The target is a YolD-like family protein from Bacillaceae.

Target sequence: MAIRDRGKIKWAAAYLQPEQAKMQRDLWLDTERIRKPIIDEHQAEEFDLRIIYSMEYNHSVKLTVWDDGFIHDINGRVHYVDPITHKLHIEVKPGEFERVAFDSVVGVKVVD

Starting minibinder sequence: GKEEIERMYERLLRMLEDSGIEDRKELRMLYFDILFGRAYYRRIMRQTRDPKERRRADRMAREMGAELLALLREAMREQRRRQQ

Co-folded model of the target and the binder:
């Protein structure tokens, strides 16, 4: 398995034409994509309980989110879960909100 | 706090198992949407300094809890009909 060097990505973009540099980055990203992790019913219910608990007591959470092949973390307080759109509204900073699709959440940890 | 929510969830699951409802994914979405809404209003109750807002949030949380109980009672009646 080849180890990807993020330093190569930086300097490669520096010496290529702008369009060629973008194409190289896009090809690299395609090789890094993963399938959406499978969450069984027990895990999903446990994550729901953690969200409910954190909402009621206003605890911070770390959400693990899969988006278009990539996993990243969102840290904040779950302000609201919209029952129509099924999106979580996460306050990541005072007065700043991110909307996260409920189905994109693949992990929940409550942070005190 | 956390233990109270866990006990409520365990009781809910036992009632759902007794109901005979087998599509747990669909049922989970239904009752957990109610629980998320209730949690939102209960946080408002704990945090607001406005007595009018606290009373409204309390009412909303109670109404969502009553909705959940009504849903469960209907499910249990449906199970009993199927077993008779």
């Amino acid at each position: 398995m080849a180890i990807r060097d993020r330093g190569k990505i930086k300097w490669a973009a520096a010496y290529l034409q702008p369009e060629q540099a973008k194409m190289q980055r896009d090809l690299w990203l395609d090789t890094e994509r993963i399938r959406k992790p499978i969450i069984d019913e027990h895990q999903a219910e446990e994550f729901d309980l953690r969200i409910i608990y954190s909402m009621e007591y206003n605890h911070s959470v770390k959400l693990t989110v899969w988006d278009d092949g990539f996993i990243h973390d969102i840290n904040g307080r779950v302000h609201y879960v919209d029952p129509i759109t099924h999106k979580l509204h996460i306050e990541v900073k005072p007065g700043e909100f991110e909307r996260v699709a409920f189905d994109s959440v693949v992990g929940v940890k409550v942070v005190d | 706090g956390k233990e109270e929510i866990e006990r409520m969830y365990e009781r809910l699951l036992r009632m759902l198992e007794d109901s005979g409802i087998e599509d747990r994914k669909e049922l989970r979405m239904l009752y957990f949407d109610i629980l998320f809404g209730r949690a939102y209003y209960r946080r408002i109750m704990r945090q607001t300094r406005d007595p009018k807002e606290r009373r409204r949030a309390d009412r909303m949380a109670r109404e969502m809890g009553a909705e959940l109980l009504a849903l469960l009672r209907e499910a249990m009646r449906e199970q009993r009909r199927r077993q008779q």

All structures and binding outcomes here are computed predictions rather than measurements.

## Candidate 1: E67->I

E67->I, in helix 3, is predicted to make a far poorer binder than the starting design, which remains the running best. The glutamate has no consistent contact with the target, yet the isoleucine variant cannot be placed on it with confidence. The contacts do not explain this result.

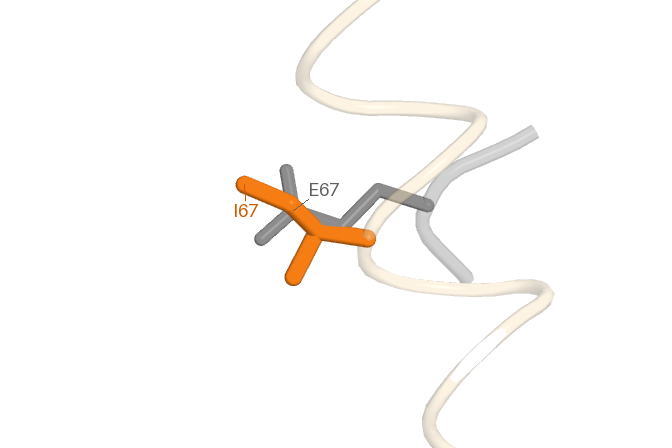
Close-up of E67->I, with the old side chain in gray and the new one in orange; target residues, blue in other close-ups, are too distant to appear. In every panel, a dashed line is a polar contact in that particular model; the discussion ignores those that don't recur across predictions.

## Candidate 2: A39->V

Relative to the running best, A39->V is expected to bind far worse. The alanine, in helix 2, rests its methyl group against target I52, whereas the valine variant has no reliable binding mode. The helix may pass too close to the target here to admit a branched side chain, and valine is also less suited to helices. A39 stays.

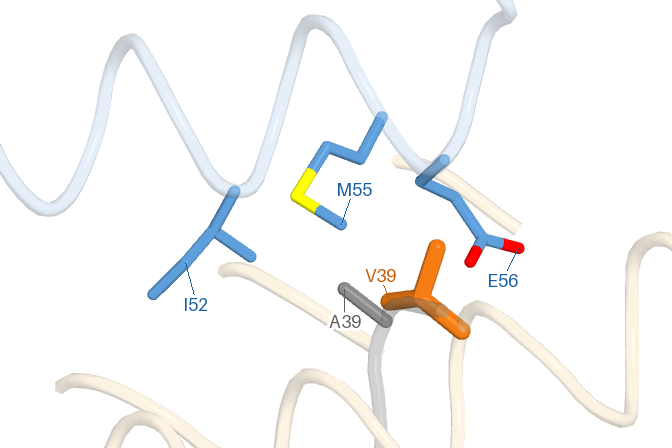
A39->V beside target I52, M55 and E56.

## Candidate 3: I5->V

If you make I5->V in helix 1, predicted binding stays about where it is. Both isoleucine and valine lie against the ring of target Y53, so the smaller hydrophobic side chain appears sufficient for this contact. The running best keeps I5.

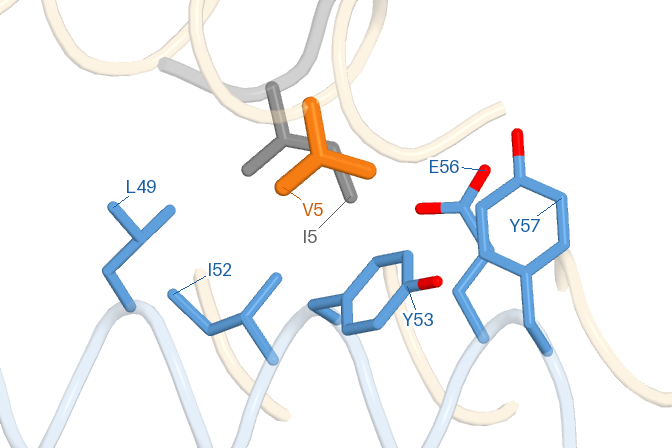
I5->V with target Y53 and nearby L49, I52, E56 and Y57.

## Candidate 4: F36->A

The computed effect of F36->A, in the middle of helix 2, is strongly favorable for binding. The phenylalanine contacts target D48, I51, I52, V81 and F102, a mostly hydrophobic patch. Alanine touches only target M55 and V81, and the binder settles into a new position.

The patch does not go empty. Binder F32, one helical turn away and previously against D48 alone, now covers the same residues that F36 did. In helix 1, binder Y9 gains packing and a hydrogen bond with target D48, and binder L13 meets target E45. The salt bridge from binder R24 to target E45 is lost, as is the contact from binder Q47 to target N58.

A plausible reading is that the ring at 36 keeps the helix from seating well, and that removing it lets a neighbor fill the patch. A side chain with many contacts can still be in the way. This candidate becomes the running best.

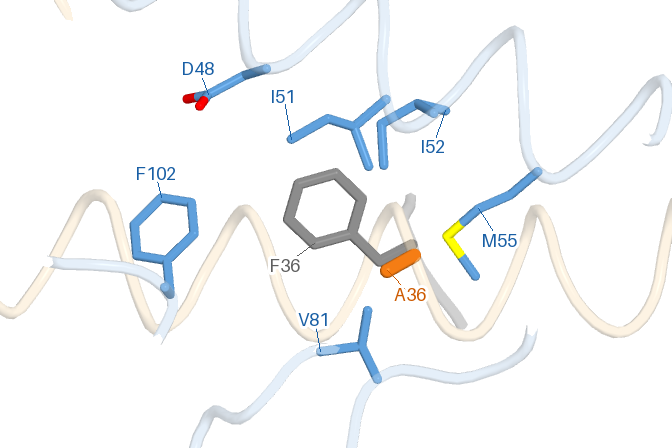
F36->A among target D48, I51, I52, M55, V81 and F102.

## Candidate 5: M29->E

With M29->E in helix 2, the design is modelled as a much poorer binder than the running best. Methionine lies against the rings of target H86 and F102, while glutamate yields no dependable model of the complex. A carboxylate is costly to shield from water, and nearby target D103 may also repel it. M29 is retained.

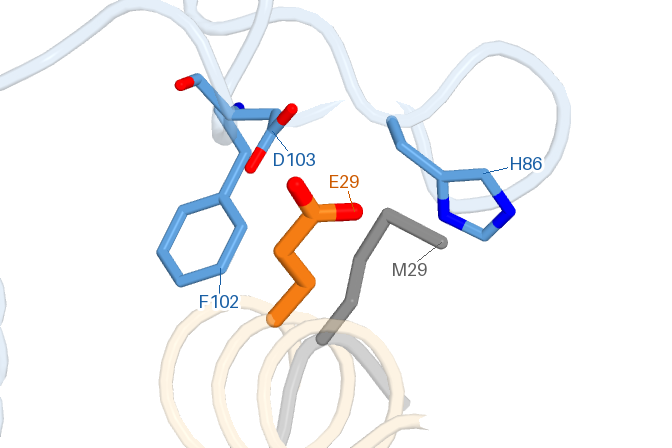
M29->E, with the variant overlaid on the earlier design's pose, near target H86, F102 and D103.

## Candidate 6: F32->S

Compared with the running best, F32->S is predicted to bind far worse. This helix 2 phenylalanine now spans target D48, I51, I52, V81 and F102. With serine, the binder's placement becomes uncertain, presumably because a short polar side chain cannot cover that largely nonpolar surface. F32 stays.

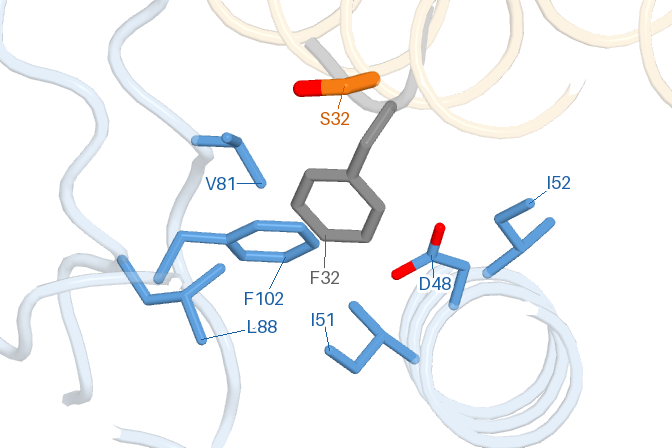
F32->S facing target D48, I51, I52, V81, L88 and F102.

## Candidate 7: A36->W

Make A36->W, and expected binding drops steeply. Alanine fits against target M55 and V81, but the tryptophan variant finds no convincing fit. Since phenylalanine also fares much worse than alanine, the likely lesson is that this spot on helix 2 has too little room for an aromatic ring. A36 is kept.

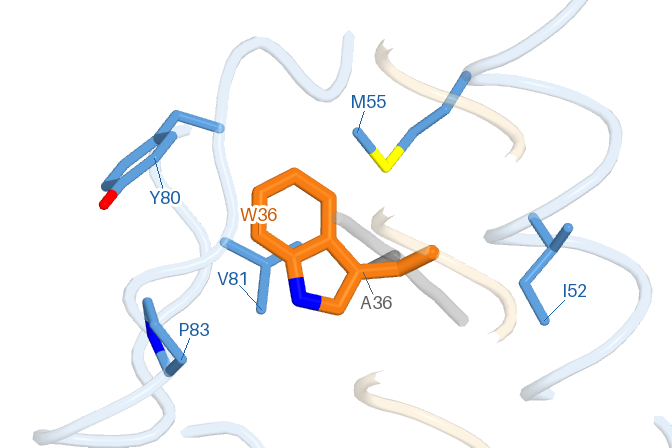
A36->W with target I52, M55, Y80, V81 and P83.

## Candidate 8: F32->L

F32->L is predicted to be strongly unfavorable for binding. Phenylalanine covers the patch around target I51, I52, V81 and F102, whereas leucine leaves the complex poorly defined. Hydrophobicity alone seems insufficient, and the patch may need the reach and flat face of the ring. The running best is unchanged.

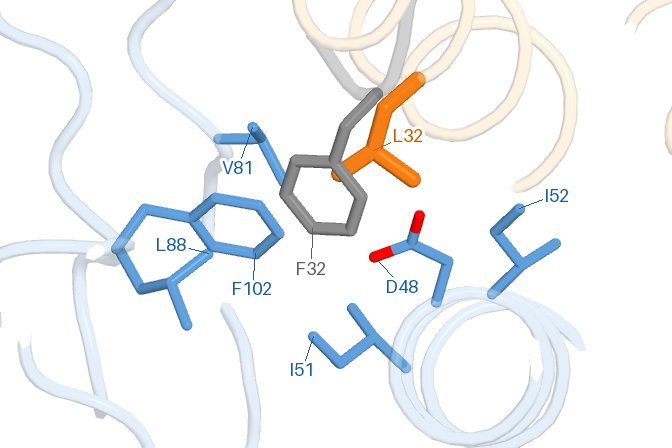
F32->L beside target D48, I51, I52, V81, L88 and F102.

## Candidate 9: F32->V

F32->V is expected to give a far weaker binder than the running best. Valine still touches target D48 and F102 but loses I51, I52 and V81. The binder shifts, separating its Y9 from target D48 and its L13 from target E45.

Binder R28 gains packing against target D48, and binder R43 gains a hydrogen bond to target N58, but these apparently do not compensate. As with serine and leucine, an underfilled patch is the probable cause. F32 remains.

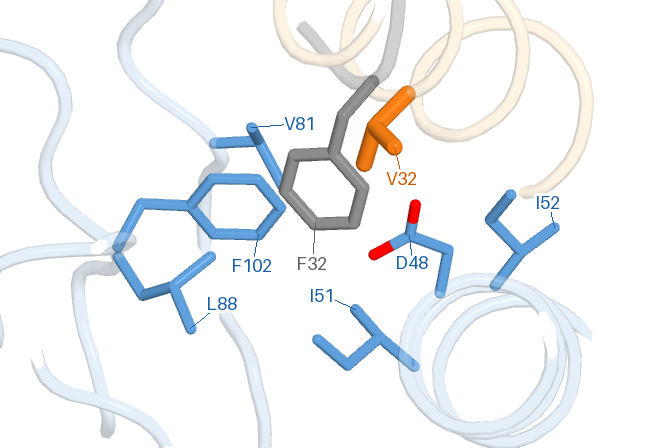
F32->V with target D48, I51, I52, V81, L88 and F102.

## Candidate 10: R43->E

Against the running best, R43->E is computed to bind much worse. Late in helix 2, the arginine hydrogen-bonds to the backbone of target M55, V78 and H79, bonds to the H79 side chain, and lies along M55, E56, N58 and H79. The glutamate variant has no trustworthy bound arrangement.

Glutamate is shorter and cannot donate hydrogen bonds to backbone carbonyls, which may explain the loss. It would also bring negative charge toward target E56. R43 is retained.

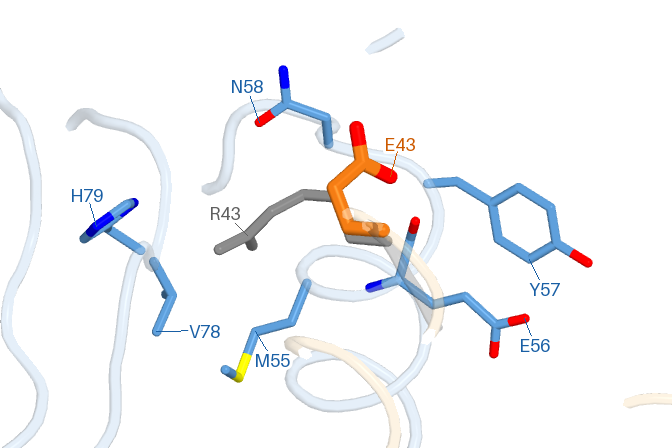
R43->E, with the variant superimposed on the earlier design's pose, among target M55, E56, Y57, N58, V78 and H79.

## Candidate 11: A39->R

If you make A39->R, modelled binding falls sharply. In the running best, A39 touches target I52 and E56. Arginine could in principle pair with E56, but no clear binding mode emerges. As with valine, lack of space is the likely problem, and an opposite charge nearby is little help if the side chain cannot fit. A39 stays.

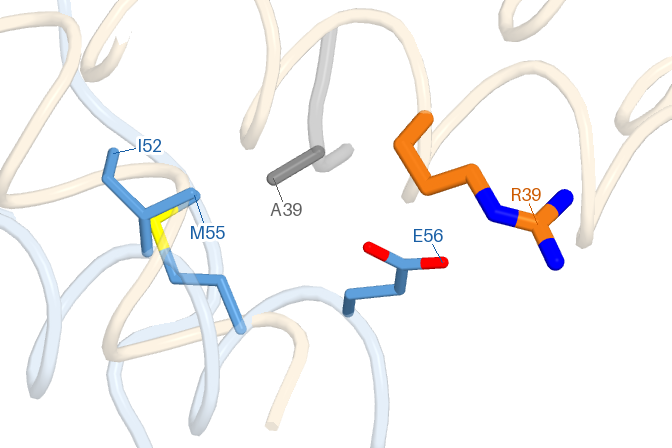
A39->R, with the variant placed on the earlier design's pose, next to target I52, M55 and E56.

## Candidate 12: A39->W

The predicted effect of A39->W is highly unfavorable. Alanine's close fit against target I52 and E56 gives way to a complex that cannot be modelled reliably. Branched, charged and aromatic replacements all fare badly here, which points to their greater size as the shared cause. The running best keeps alanine.

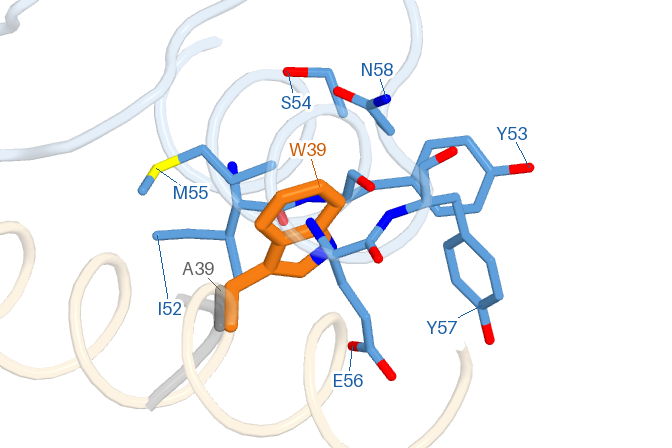
A39->W, with the variant overlaid on the earlier design's pose, along target I52 through N58.

## Candidate 13: R28->K

R28->K, early in helix 2, is predicted to make a much poorer binder than the running best. Arginine forms a salt bridge with target D48 and rests against A44 and F102. Lysine only touches D48, without the salt bridge.

The binder also moves, losing the hydrogen bond from its D33 to target H86 and the contact from its A36 to target M55. Binder E17 draws away from the like-charged target E41, but any relief seems outweighed. The position appears to need arginine's length and broad guanidinium group as well as its charge, and R28 is kept.

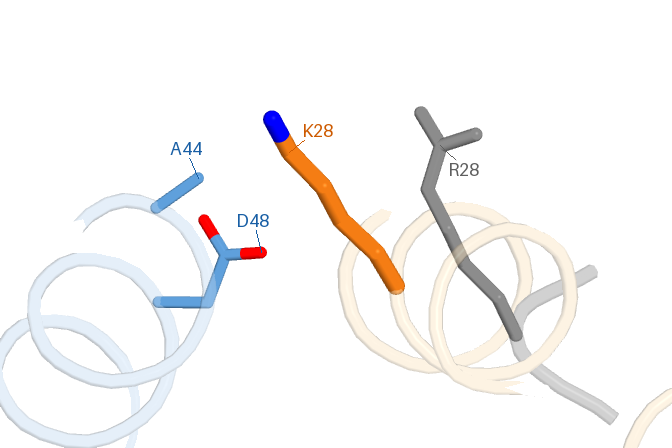
R28->K, with the old binder overlaid on the new pose, near target A44 and D48.

## Candidate 14: K52->R

Relative to the running best, K52->R in the binder's helix 3 is predicted to bind better. Neither side chain has a lasting contact with the target. Elsewhere, binder E10 gains packing against target L49, while binder E3 approaches the like-charged target E56. These mixed changes do not clearly explain the gain, which may be indirect. The new running best carries K52->R together with F36->A.

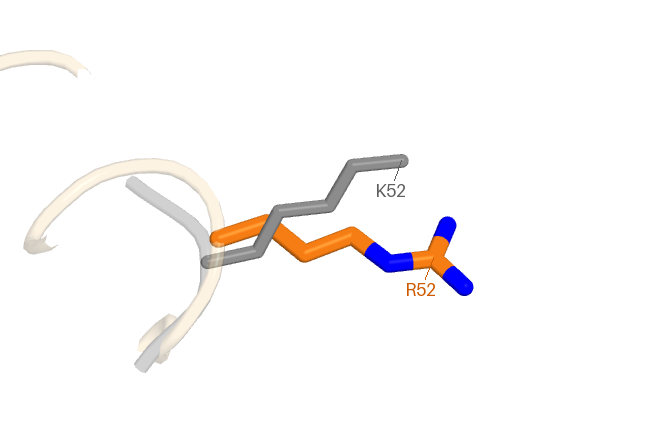
K52->R, with no target residue near enough to be shown.

## Candidate 15: M29->E

Make M29->E in the updated running best, and predicted binding again drops a long way. Methionine still contacts target H86 and F102, and the glutamate variant again lacks a credible placement. The repeat supports the inference that this site suits a nonpolar side chain better than an acid. M29 stays.

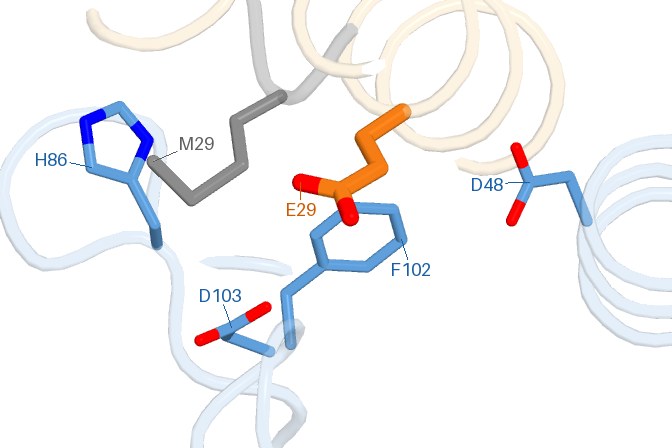
M29->E, with the variant superimposed on the earlier design's pose, beside target D48, H86, F102 and D103.

## Candidate 16: Y31->R

Y31->R, in helix 2, is computed to be favorable for binding. Tyrosine makes no persistent target contact, and arginine only grazes target L49. Elsewhere, binder F32 extends to target L88, binder A39 meets target M55, and binder M64 meets target Y80. Binder E3 moves away from target E56, while binder Y9 loses its hydrogen bond and packing with target D48.

The gain may come from this redistributed packing. Positive charge may also suit the acidic surface around target E45, although R31 forms no salt bridge with the target. This candidate becomes the running best.

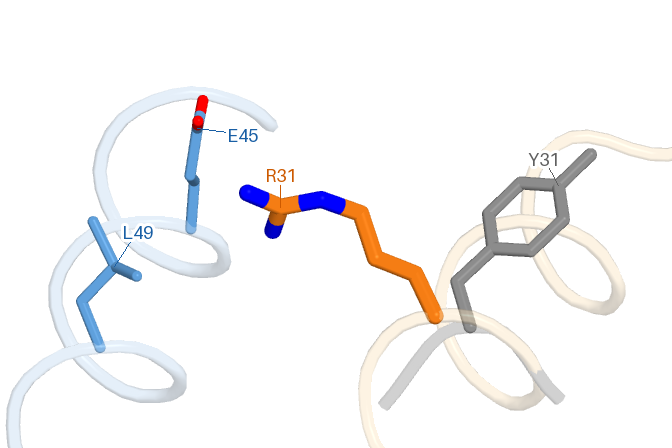
Y31->R near target E45 and L49.

## Candidate 17: L71->I

L71->I, in helix 3, is expected to leave the binder on par with the running best. Leucine and isoleucine both touch P83 in a target loop, suggesting that this nonpolar contact tolerates either branching pattern. L71 is retained.

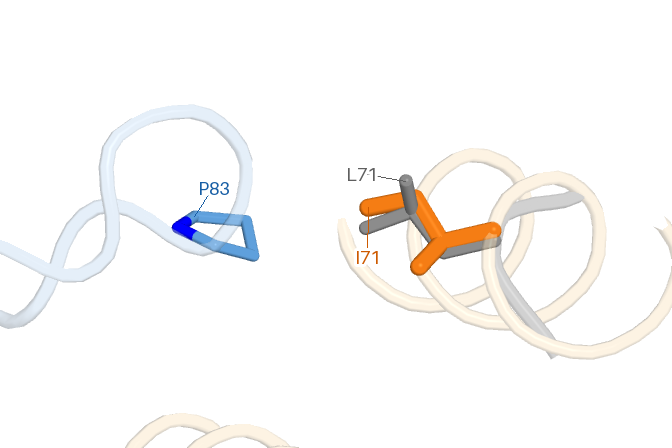
L71->I beside target P83.

## The resulting design

The best design overall carries Y31->R, F36->A and K52->R. It is predicted to bind far better than the starting design, and its interface is modelled with confidence.

Final sequence: GKEEIERMYERLLRMLEDSGIEDRKELRMLRFDILAGRAYYRRIMRQTRDPRERRRADRMAREMGAELLALLREAMREQRRRQQ

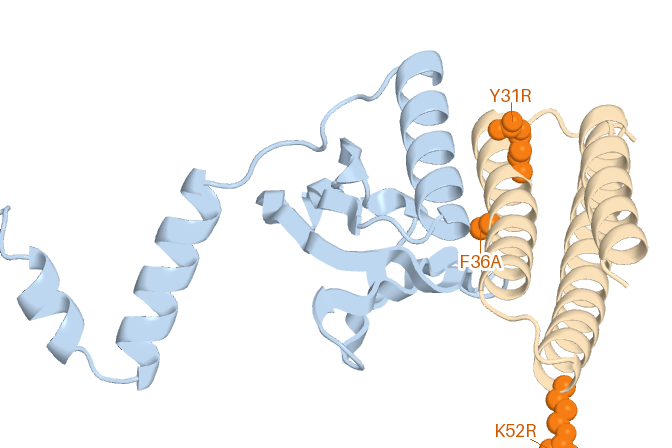
The whole final complex, with the target in pale blue, the binder in pale orange and the side chains that differ from the start as orange spheres.

## What this target wants from a binder

The predictions favor an interface carried by helix 2, with phenylalanine at binder position 32 covering target I51, I52, V81, L88 and F102. Beside it, they favor nonpolar M29 against target H86 and F102. At binder positions 36 and 39 they favor alanine, probably because it lets the helix lie close to target M55 and its neighbors.

Around this core, the predictions favor arginine at 28, paired with target D48, and at 43, hydrogen-bonded to the target backbone at M55 and H79. The final model also pairs binder R24, K25 and R42 with target E41, D103 and E56 respectively, though those positions are untested. Arginine is favored at binder positions 31 and 52 as well, for less certain reasons. Helix 3 adds packing around target P83, and binder positions 5 and 71 accept the conservative hydrophobic substitutions tried.

The substitutions to avoid, according to the predictions, are smaller side chains at 32, bulkier ones at 36 or 39, glutamate at 29 or 43, lysine at 28 and isoleucine at 67.